# Side-chain preferences at a nanobody interface with a DUF1488 protein

## The target and its site

The target is a DUF1488 family protein from a Hyphomicrobiales bacterium, and the sequence used here may be one domain of it. Its site is a face of strands bordered by loops, combining hydrophobic side chains with charges of both signs. The binder is a nanobody (VHH) of 113 residues. Every structure and binding effect described here is a computational prediction, not a measurement.

Target sequence: MPLRRLKDMYLLQDGVRFLMVDDEGSTLICRVSHEALRDQADRLHFVATDDAIFEEYRELIEDIASEAFDAGGPLDHQGRILVTSEAMARATRSA

Starting nanobody: DVQLVESGGGLVQPGGSLRLSCAASESILSLKFIAWYRQGPGEQRELVAVIESDGGLMYADSVKGRFTISRDNAKNMVYLLMSNLRPEDTAVYYCNRDGKSPWGQGTQVTVSS

The two are predicted to dock like this:
Amino acid sequence: MPLRRLKDMYLLQDGVRFLMVDDEGSTLICRVSHEALRDQADRLHFVATDDAIFEEYRELIEDIASEAFDAGGPLDHQGRILVTSEAMARATRSA
Amino acid sequence: DVQLVESGGGLVQPGGSLRLSCAASESILSLKFIAWYRQGPGEQRELVAVIESDGGLMYADSVKGRFTISRDNAKNMVYLLMSNLRPEDTAVYYCNRDGKSPWGQGTQVTVSS
């Protein structure tokens, strides 16, 4: 079951933290790592800030977060749903 | 299991300030985050501000730069300092740990000339 974007807001800290909501109405905090964002830009041969990369790929990142939620992980050390470099690489190859 | 009780609301003129309090029945250290929501007349409840257990902060665009969320772990309190209040900030304010029931009674903030 897909998560939905809760608000447009996000926090630049250790990558990007962002908010989603599940089908029961629970607020969830998700994170895409700095490594994941940097590796995405490297893979596609451009340089940008974490917020610029996040905004460009936000829908993809949110889809990956939904898949991670359904799979029960991965999570970061604070229990946030974690979008990893590996997951972004995999999703980019499938596109 | 954890109960959150809101207080500190009131009537204030535009441009004024208020500090809302959220008192927890148990240690807030065990919570991943606490958030403030608000519901204005005839509106749906909306997220206003989030504070994470590691101190991460997120704010809705409508309040950024005017509101400050903070926590006092020793007192099991979360606060919302509201500055430069506007009539559109009029709402019942709630603190909550996951955005779902149960909700507290909330605390009314009314911004009116």
């Amino acid at each position: 079951m897909p998560l939905r974007r809760l608000k447009d807001m996000y926090l630049l800290q250790d990558g990007v933290r962002f908010l989603m909501v599940d089908d029961e109405g629970s607020t969830l905090i998700c994170r895409v790592s700095h490594e994941a964002l940097r590796d995405q830009a490297d893979r596609l041969h451009f340089v940008a800030t974490d917020d610029a990369i996040f905004e460009e790929y936000r829908e993809l990142i949110e889809d990956i977060a939904s898949e991670a939620f359904d799979a029960g992980g991965p999570l970061d050390h604070q229990g946030r749903i974690l979008v990893t470099s590996e997951a972004m690489a995999r999703a980019t190859r499938s596109a | 299991d954890v109960q959150l009780v809101e207080s500190g609301g009131g009537l204030v003129q535009p441009g004024g300030s208020l500090r809302l309090s959220c008192a927890a029945s148990e240690s807030i250290l065990s919570l991943k985050f606490i958030a403030w929501y608000r519901q204005g007349p005839g509106e749906q409840r909306e997220l206003v501000a989030v504070i994470e257990s590691d101190g991460g902060l997120m704010y809705a665009d409508s309040v950024k730069g005017r509101f400050t969320i903070s926590r006092d772990n020793a007192k099991n309190m979360v606060y919302l300092l509201m500055s430069n209040l506007r009539p559109e900030d009029t709402a019942v304010y709630y603190c909550n740990r996951d955005g779902k029931s149960p909700w507290g009674q909330g605390t009314q903030v009314t911004v009116s000339s």

Numbering is sequential along each chain and follows no antibody scheme. The target's strands contribute R17, L19, G25 to T27 and I29, while its loops supply L6, K7, M9 to L11, Q13, D14, E24 and Q78 to R80. All edits are in the nanobody. Each mutant is made from, and compared with, the running best, which is initially the starting design.

## CDR2 and CDR1 against the strand face and its arginines

The edit D54->P, in CDR2, is predicted to weaken binding severely. The original aspartate forms salt bridges with the target's R17 and R80, whereas the mutant cannot be placed reliably on the target. Proline removes the charge and restricts the backbone, and either effect could be responsible.

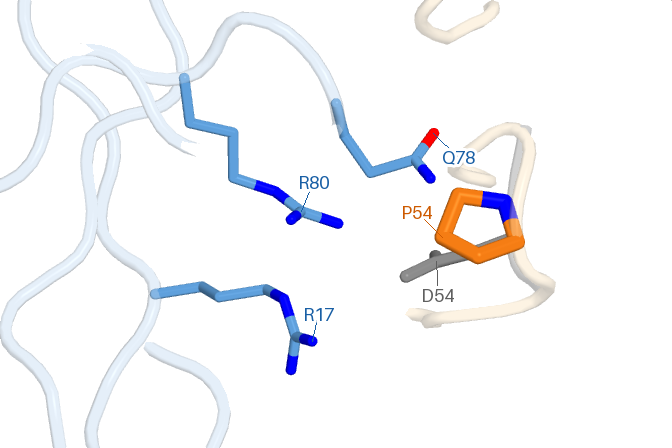
The D54->P edit near target R17, Q78 and R80, with the old side chain in gray, the new one in orange and target residues in blue. Throughout, dashed lines are the polar contacts of just the one model drawn; a bond that most other predictions lack is treated as absent in the text.

V50->M, also in CDR2, is predicted to leave binding essentially unchanged. Valine only grazes the target's L19 and I29, and the longer methionine settles against both. There appears to be room for a larger hydrophobic group, but filling it brings no evident gain, so valine stays.

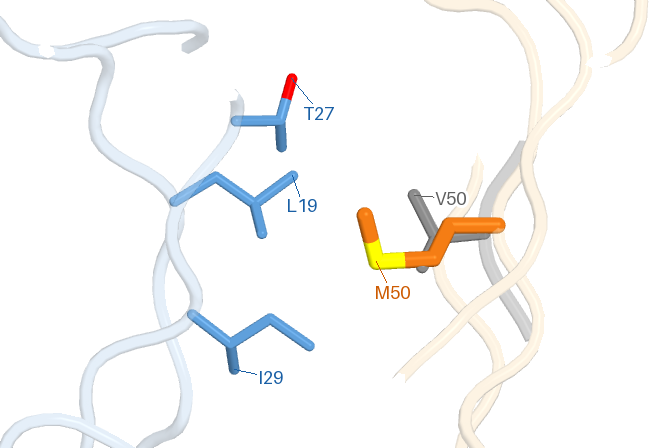
The V50->M edit, with target L19, T27 and I29.

With F33->P in CDR1, the nanobody is expected to be a far weaker binder. The phenylalanine ring lies across the target's T27 and I29, and the proline mutant has no dependable binding pose. Proline probably cannot cover this stretch of strand and may also distort the loop.

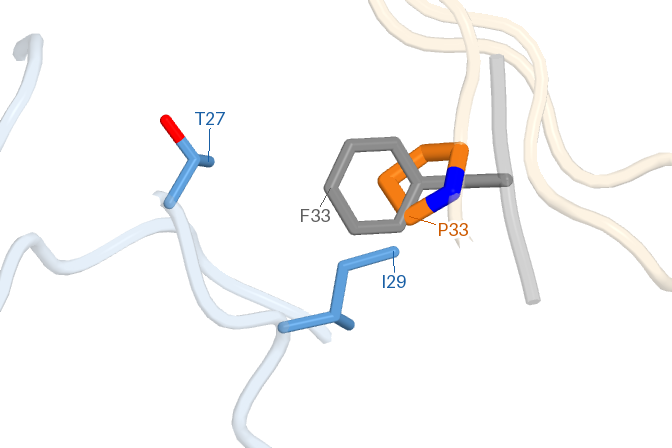
The F33->P edit, with target T27 and I29.

The CDR2 mutant E52->A underperforms in silico by a wide margin. Glutamate pairs with the target's R17 and R80 while resting against I29. Alanine has neither its charge nor its reach, and no convincing complex is obtained. The neighbouring D54 alone seems insufficient to hold the arginines.

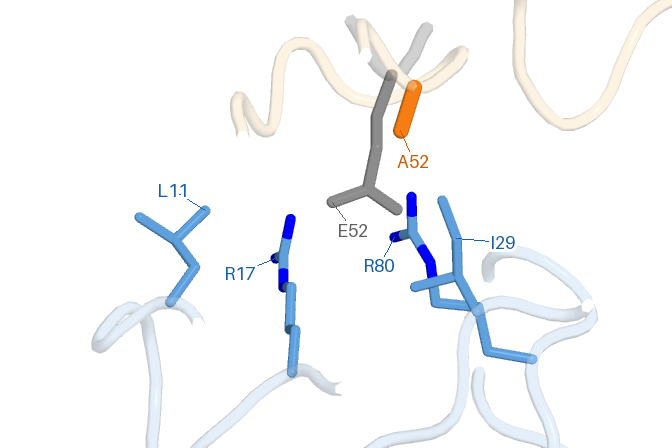
The E52->A edit, with target L11, R17, I29 and R80.

For S53->N, between those CDR2 acids, predicted binding is about the same. Serine forms a hydrogen bond with the target's Q78, which asparagine only brushes. The bond therefore seems dispensable, although the edit offers no advantage and is not kept.

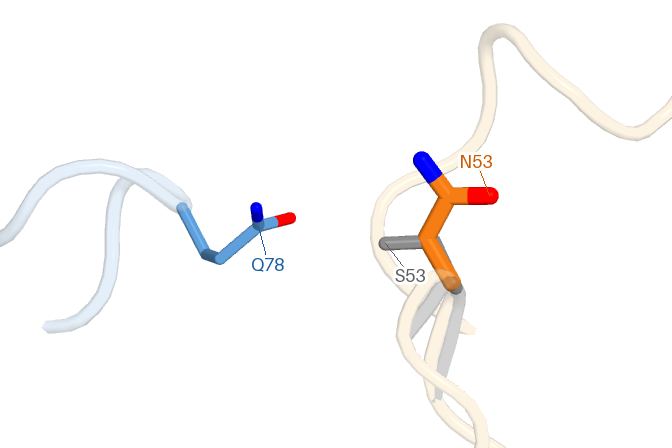
The S53->N edit, with target Q78.

K32->T, in CDR1, makes no appreciable difference in silico. Lysine skims the target's Q78 and G79, and threonine retains only a faint contact with Q78. Elsewhere, the nanobody's M58 loses its packing against target Y10. The lysine's charge apparently contributes little, and the starting design remains the running best.

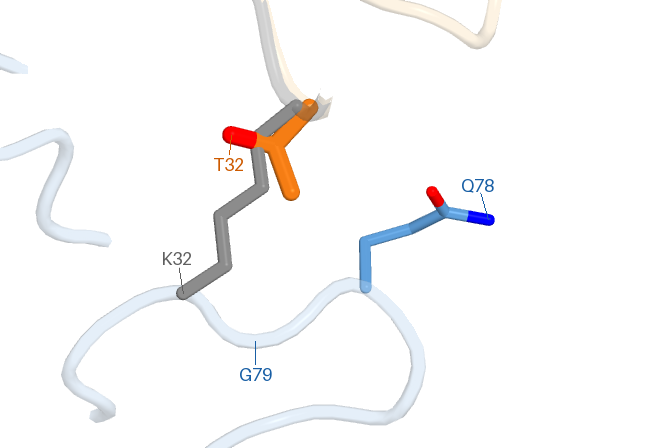
The K32->T edit, with target Q78 and G79.

## The bordering loops and the strand edge

Together, K32->L in CDR1 and D98->N in CDR3 are predicted to strengthen binding. Leucine lies against the target's Q78 and R80, where lysine made only glancing contact with the loop. Asparagine preserves the main-chain hydrogen bond between nanobody position 98 and target T27.

Leucine may suit the nonpolar stems of those target side chains, while asparagine removes a charge with little change of shape. Neither edit is tested alone, so the gain belongs to the pair. Both are carried into the new running best.

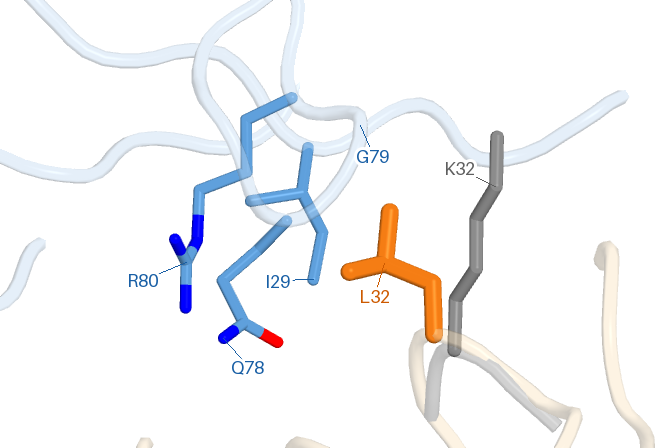
The K32->L edit, with target I29, Q78, G79 and R80.

M58->H, in CDR2, is predicted to impair binding greatly. In the running best, methionine nestles among the target's Y10, L11 and L19. Histidine keeps L11 and L19 but loses Y10, and the framework residue L47 comes away from target L6. Since the Y10 contact also disappears harmlessly with K32->T, its loss is unlikely to be the whole cause. A rigid, polar ring probably fits this hydrophobic patch less well than a flexible thioether.

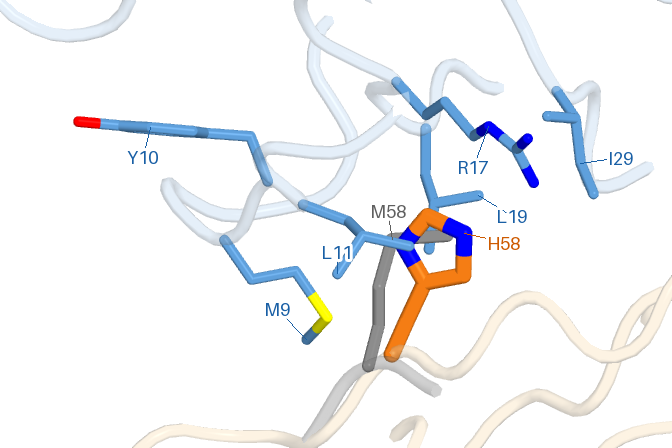
The M58->H edit, with target M9, Y10, L11, R17, L19 and I29.

The CDR3 mutant K100->R outperforms the running best in silico. Lysine already forms a salt bridge with the target's E24, and both lies against and hydrogen bonds to S26. Arginine retains these interactions and adds close contact with E24 and G25. Its broad guanidinium group plausibly covers more of this turn while preserving the charge pairing. The edit joins the running best.

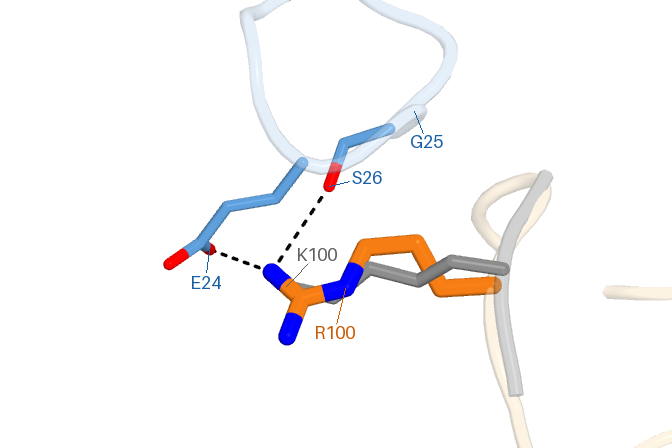
The K100->R edit, with target E24, G25 and S26.

At the adjacent CDR3 position, G99->V is predicted to weaken binding drastically. Glycine sits just within reach of the target's G25 and T27, and with valine the model finds no trustworthy arrangement of the complex. A branched side chain may crowd the strand or disfavor a backbone conformation that glycine permits.

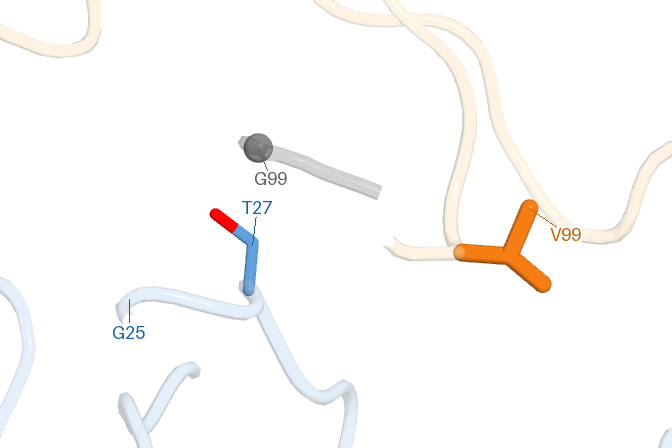
The G99->V edit near target G25 and T27, with the mutant laid onto the earlier design's pose.

G99->F is expected to give a much weaker binder. The phenylalanine makes no consistent contact with the target, and the main-chain hydrogen bond from nanobody N98 to target T27 is lost. Both substitutions suggest that glycine's value lies in its small size or flexibility, which lets its neighbours approach the strand.

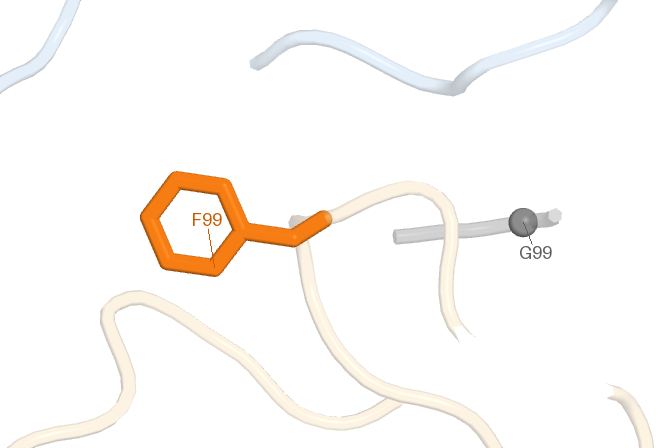
The G99->F edit, with the old binder laid onto the new pose and no target residue close enough to be drawn.

## The strand face and its margins

Y59->I, at the end of CDR2, is predicted to improve binding. Tyrosine and isoleucine each make only marginal contact with the target's M9, so the differences lie elsewhere. The nanobody's L47 exchanges target M9 for K7, its V50 closes onto target L19, and its D54 comes near the like-charged target D14. These mixed changes suggest a small shift in seating but do not clearly explain the gain. The mutant becomes the running best.

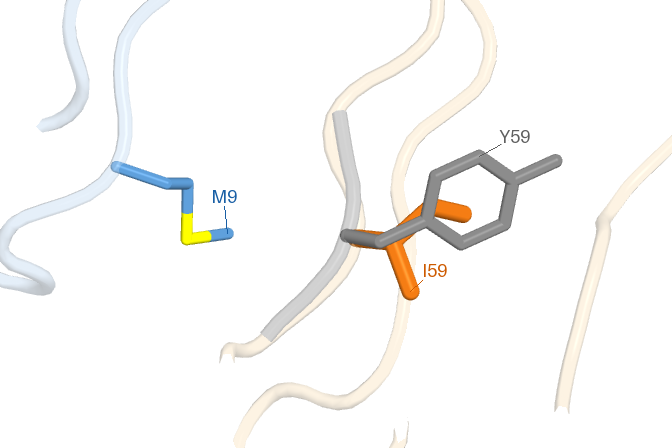
The Y59->I edit, with target M9.

On this background, V50->I in CDR2 neither strengthens nor weakens predicted binding appreciably. Both side chains rest against the target's L19. As with methionine, extra hydrophobic bulk seems to be accommodated without benefit, and valine is retained.

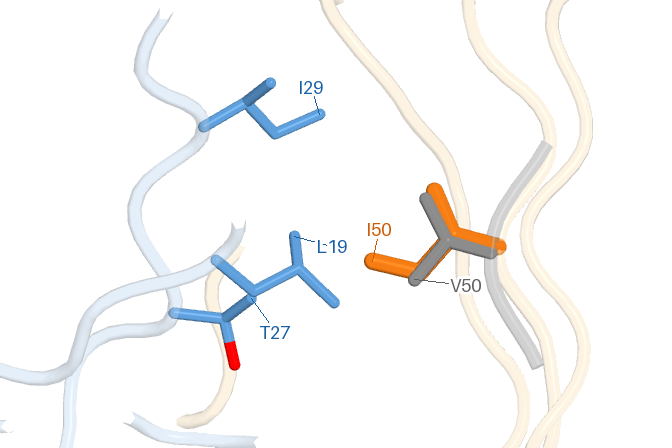
The V50->I edit, with target L19, T27 and I29.

The mutant combining F33->L in CDR1 with S53->T in CDR2 underperforms in silico. Leucine still reaches the target's I29 but gives up the ring's contact with T27. Threonine loses serine's hydrogen bond to target Q78 and finds no lasting partner. The nanobody's L32 also parts from target R80, while its D54 is no longer close to target D14.

Because S53->N loses the same hydrogen bond without penalty, reduced coverage at position 33 is a plausible cause. Threonine's branching could also matter, however, and the two edits cannot be separated. Neither is kept.

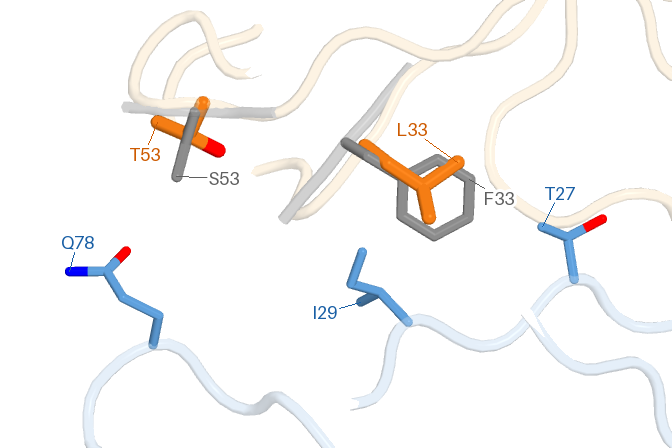
The F33->L and S53->T edits, with target T27, I29 and Q78.

N98->L, in CDR3, is predicted to impair binding severely. Asparagine, like the original aspartate, pairs its backbone with that of target T27, whereas the leucine mutant yields no well-defined complex. Although the bond involves only main-chain atoms, a compact polar side chain may be needed to maintain the loop shape that presents them.

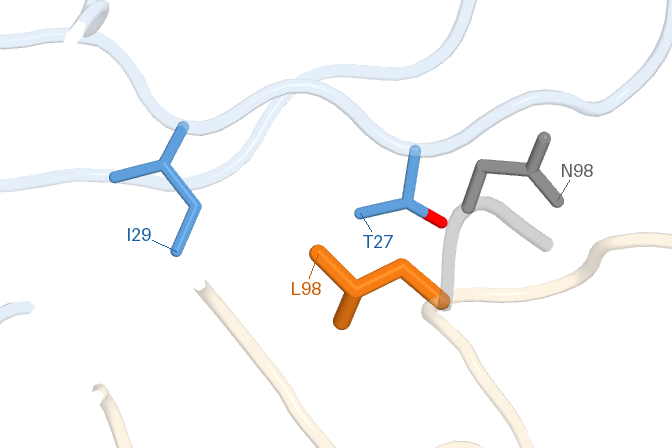
The N98->L edit, with target T27 and I29.

With E52->D in CDR2, the nanobody is expected to be a weaker binder. Aspartate keeps the salt bridges to target R17 and R80 and the contact with I29. However, the nanobody's L32 loses its hold on target Q78 and R80, and its D54 moves away from target D14. The shorter acid may reach the arginines only at the expense of nearby packing. The penalty is milder than with alanine, suggesting that charge matters most and length refines the fit. Glutamate stays.

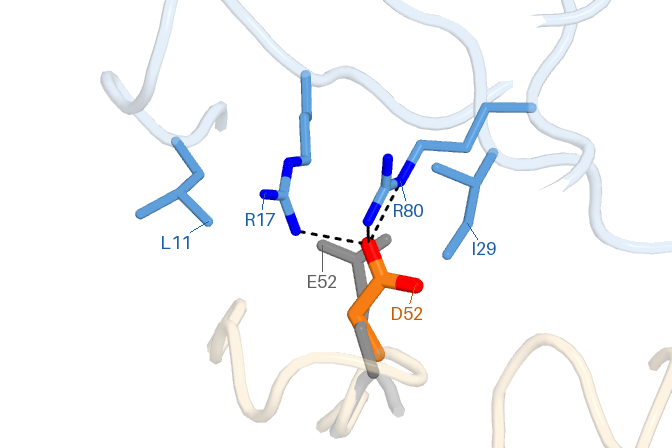
The E52->D edit, with target L11, R17, I29 and R80.

## The complex as a whole

The best design overall carries K32->L, Y59->I, D98->N and K100->R. It is predicted to bind far more strongly than the starting nanobody, and its interface is modelled with confidence.

Final nanobody: DVQLVESGGGLVQPGGSLRLSCAASESILSLLFIAWYRQGPGEQRELVAVIESDGGLMIADSVKGRFTISRDNAKNMVYLLMSNLRPEDTAVYYCNRNGRSPWGQGTQVTVSS

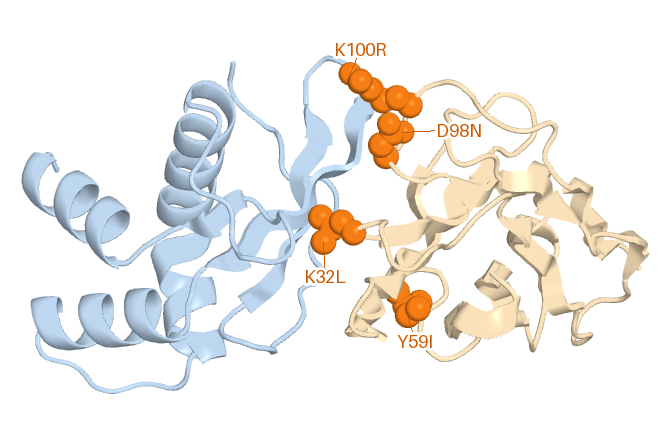
The whole final complex, with the target in pale blue, the nanobody in pale orange and the side chains that differ from the start as orange spheres.

## What the target wants from a binder

The predictions favor acidic side chains facing the target's R17 and R80, with glutamate at nanobody position 52 and aspartate at 54. On the hydrophobic face, they favor phenylalanine at 33 over target T27 and I29, and methionine at 58 in the patch around target L11 and L19. Position 50 accepts valine, isoleucine or methionine, and position 53 serine or asparagine.

Along the strand edge, the preferred CDR3 has a compact polar residue at 98 whose backbone pairs with target T27, glycine at 99, and arginine at 100 against target E24 and S26. Leucine at 32, beside target Q78 and R80, is favored in combination with asparagine at 98. Isoleucine is preferred to tyrosine at 59, probably for indirect reasons. In the framework, Y37 hydrogen bonds to target T27, E46 pairs with target K7, and L47 lies against target L6 and K7, although none of these is tested by an edit.

The predictions argue against proline at 33 or 54, a shortened or missing acid at 52, histidine at 58, leucine at 98, and the pairing of leucine at 33 with threonine at 53. They also disfavor filling the space at 99, where glycine makes little contact itself but appears to let CDR3 lie against the target's strand.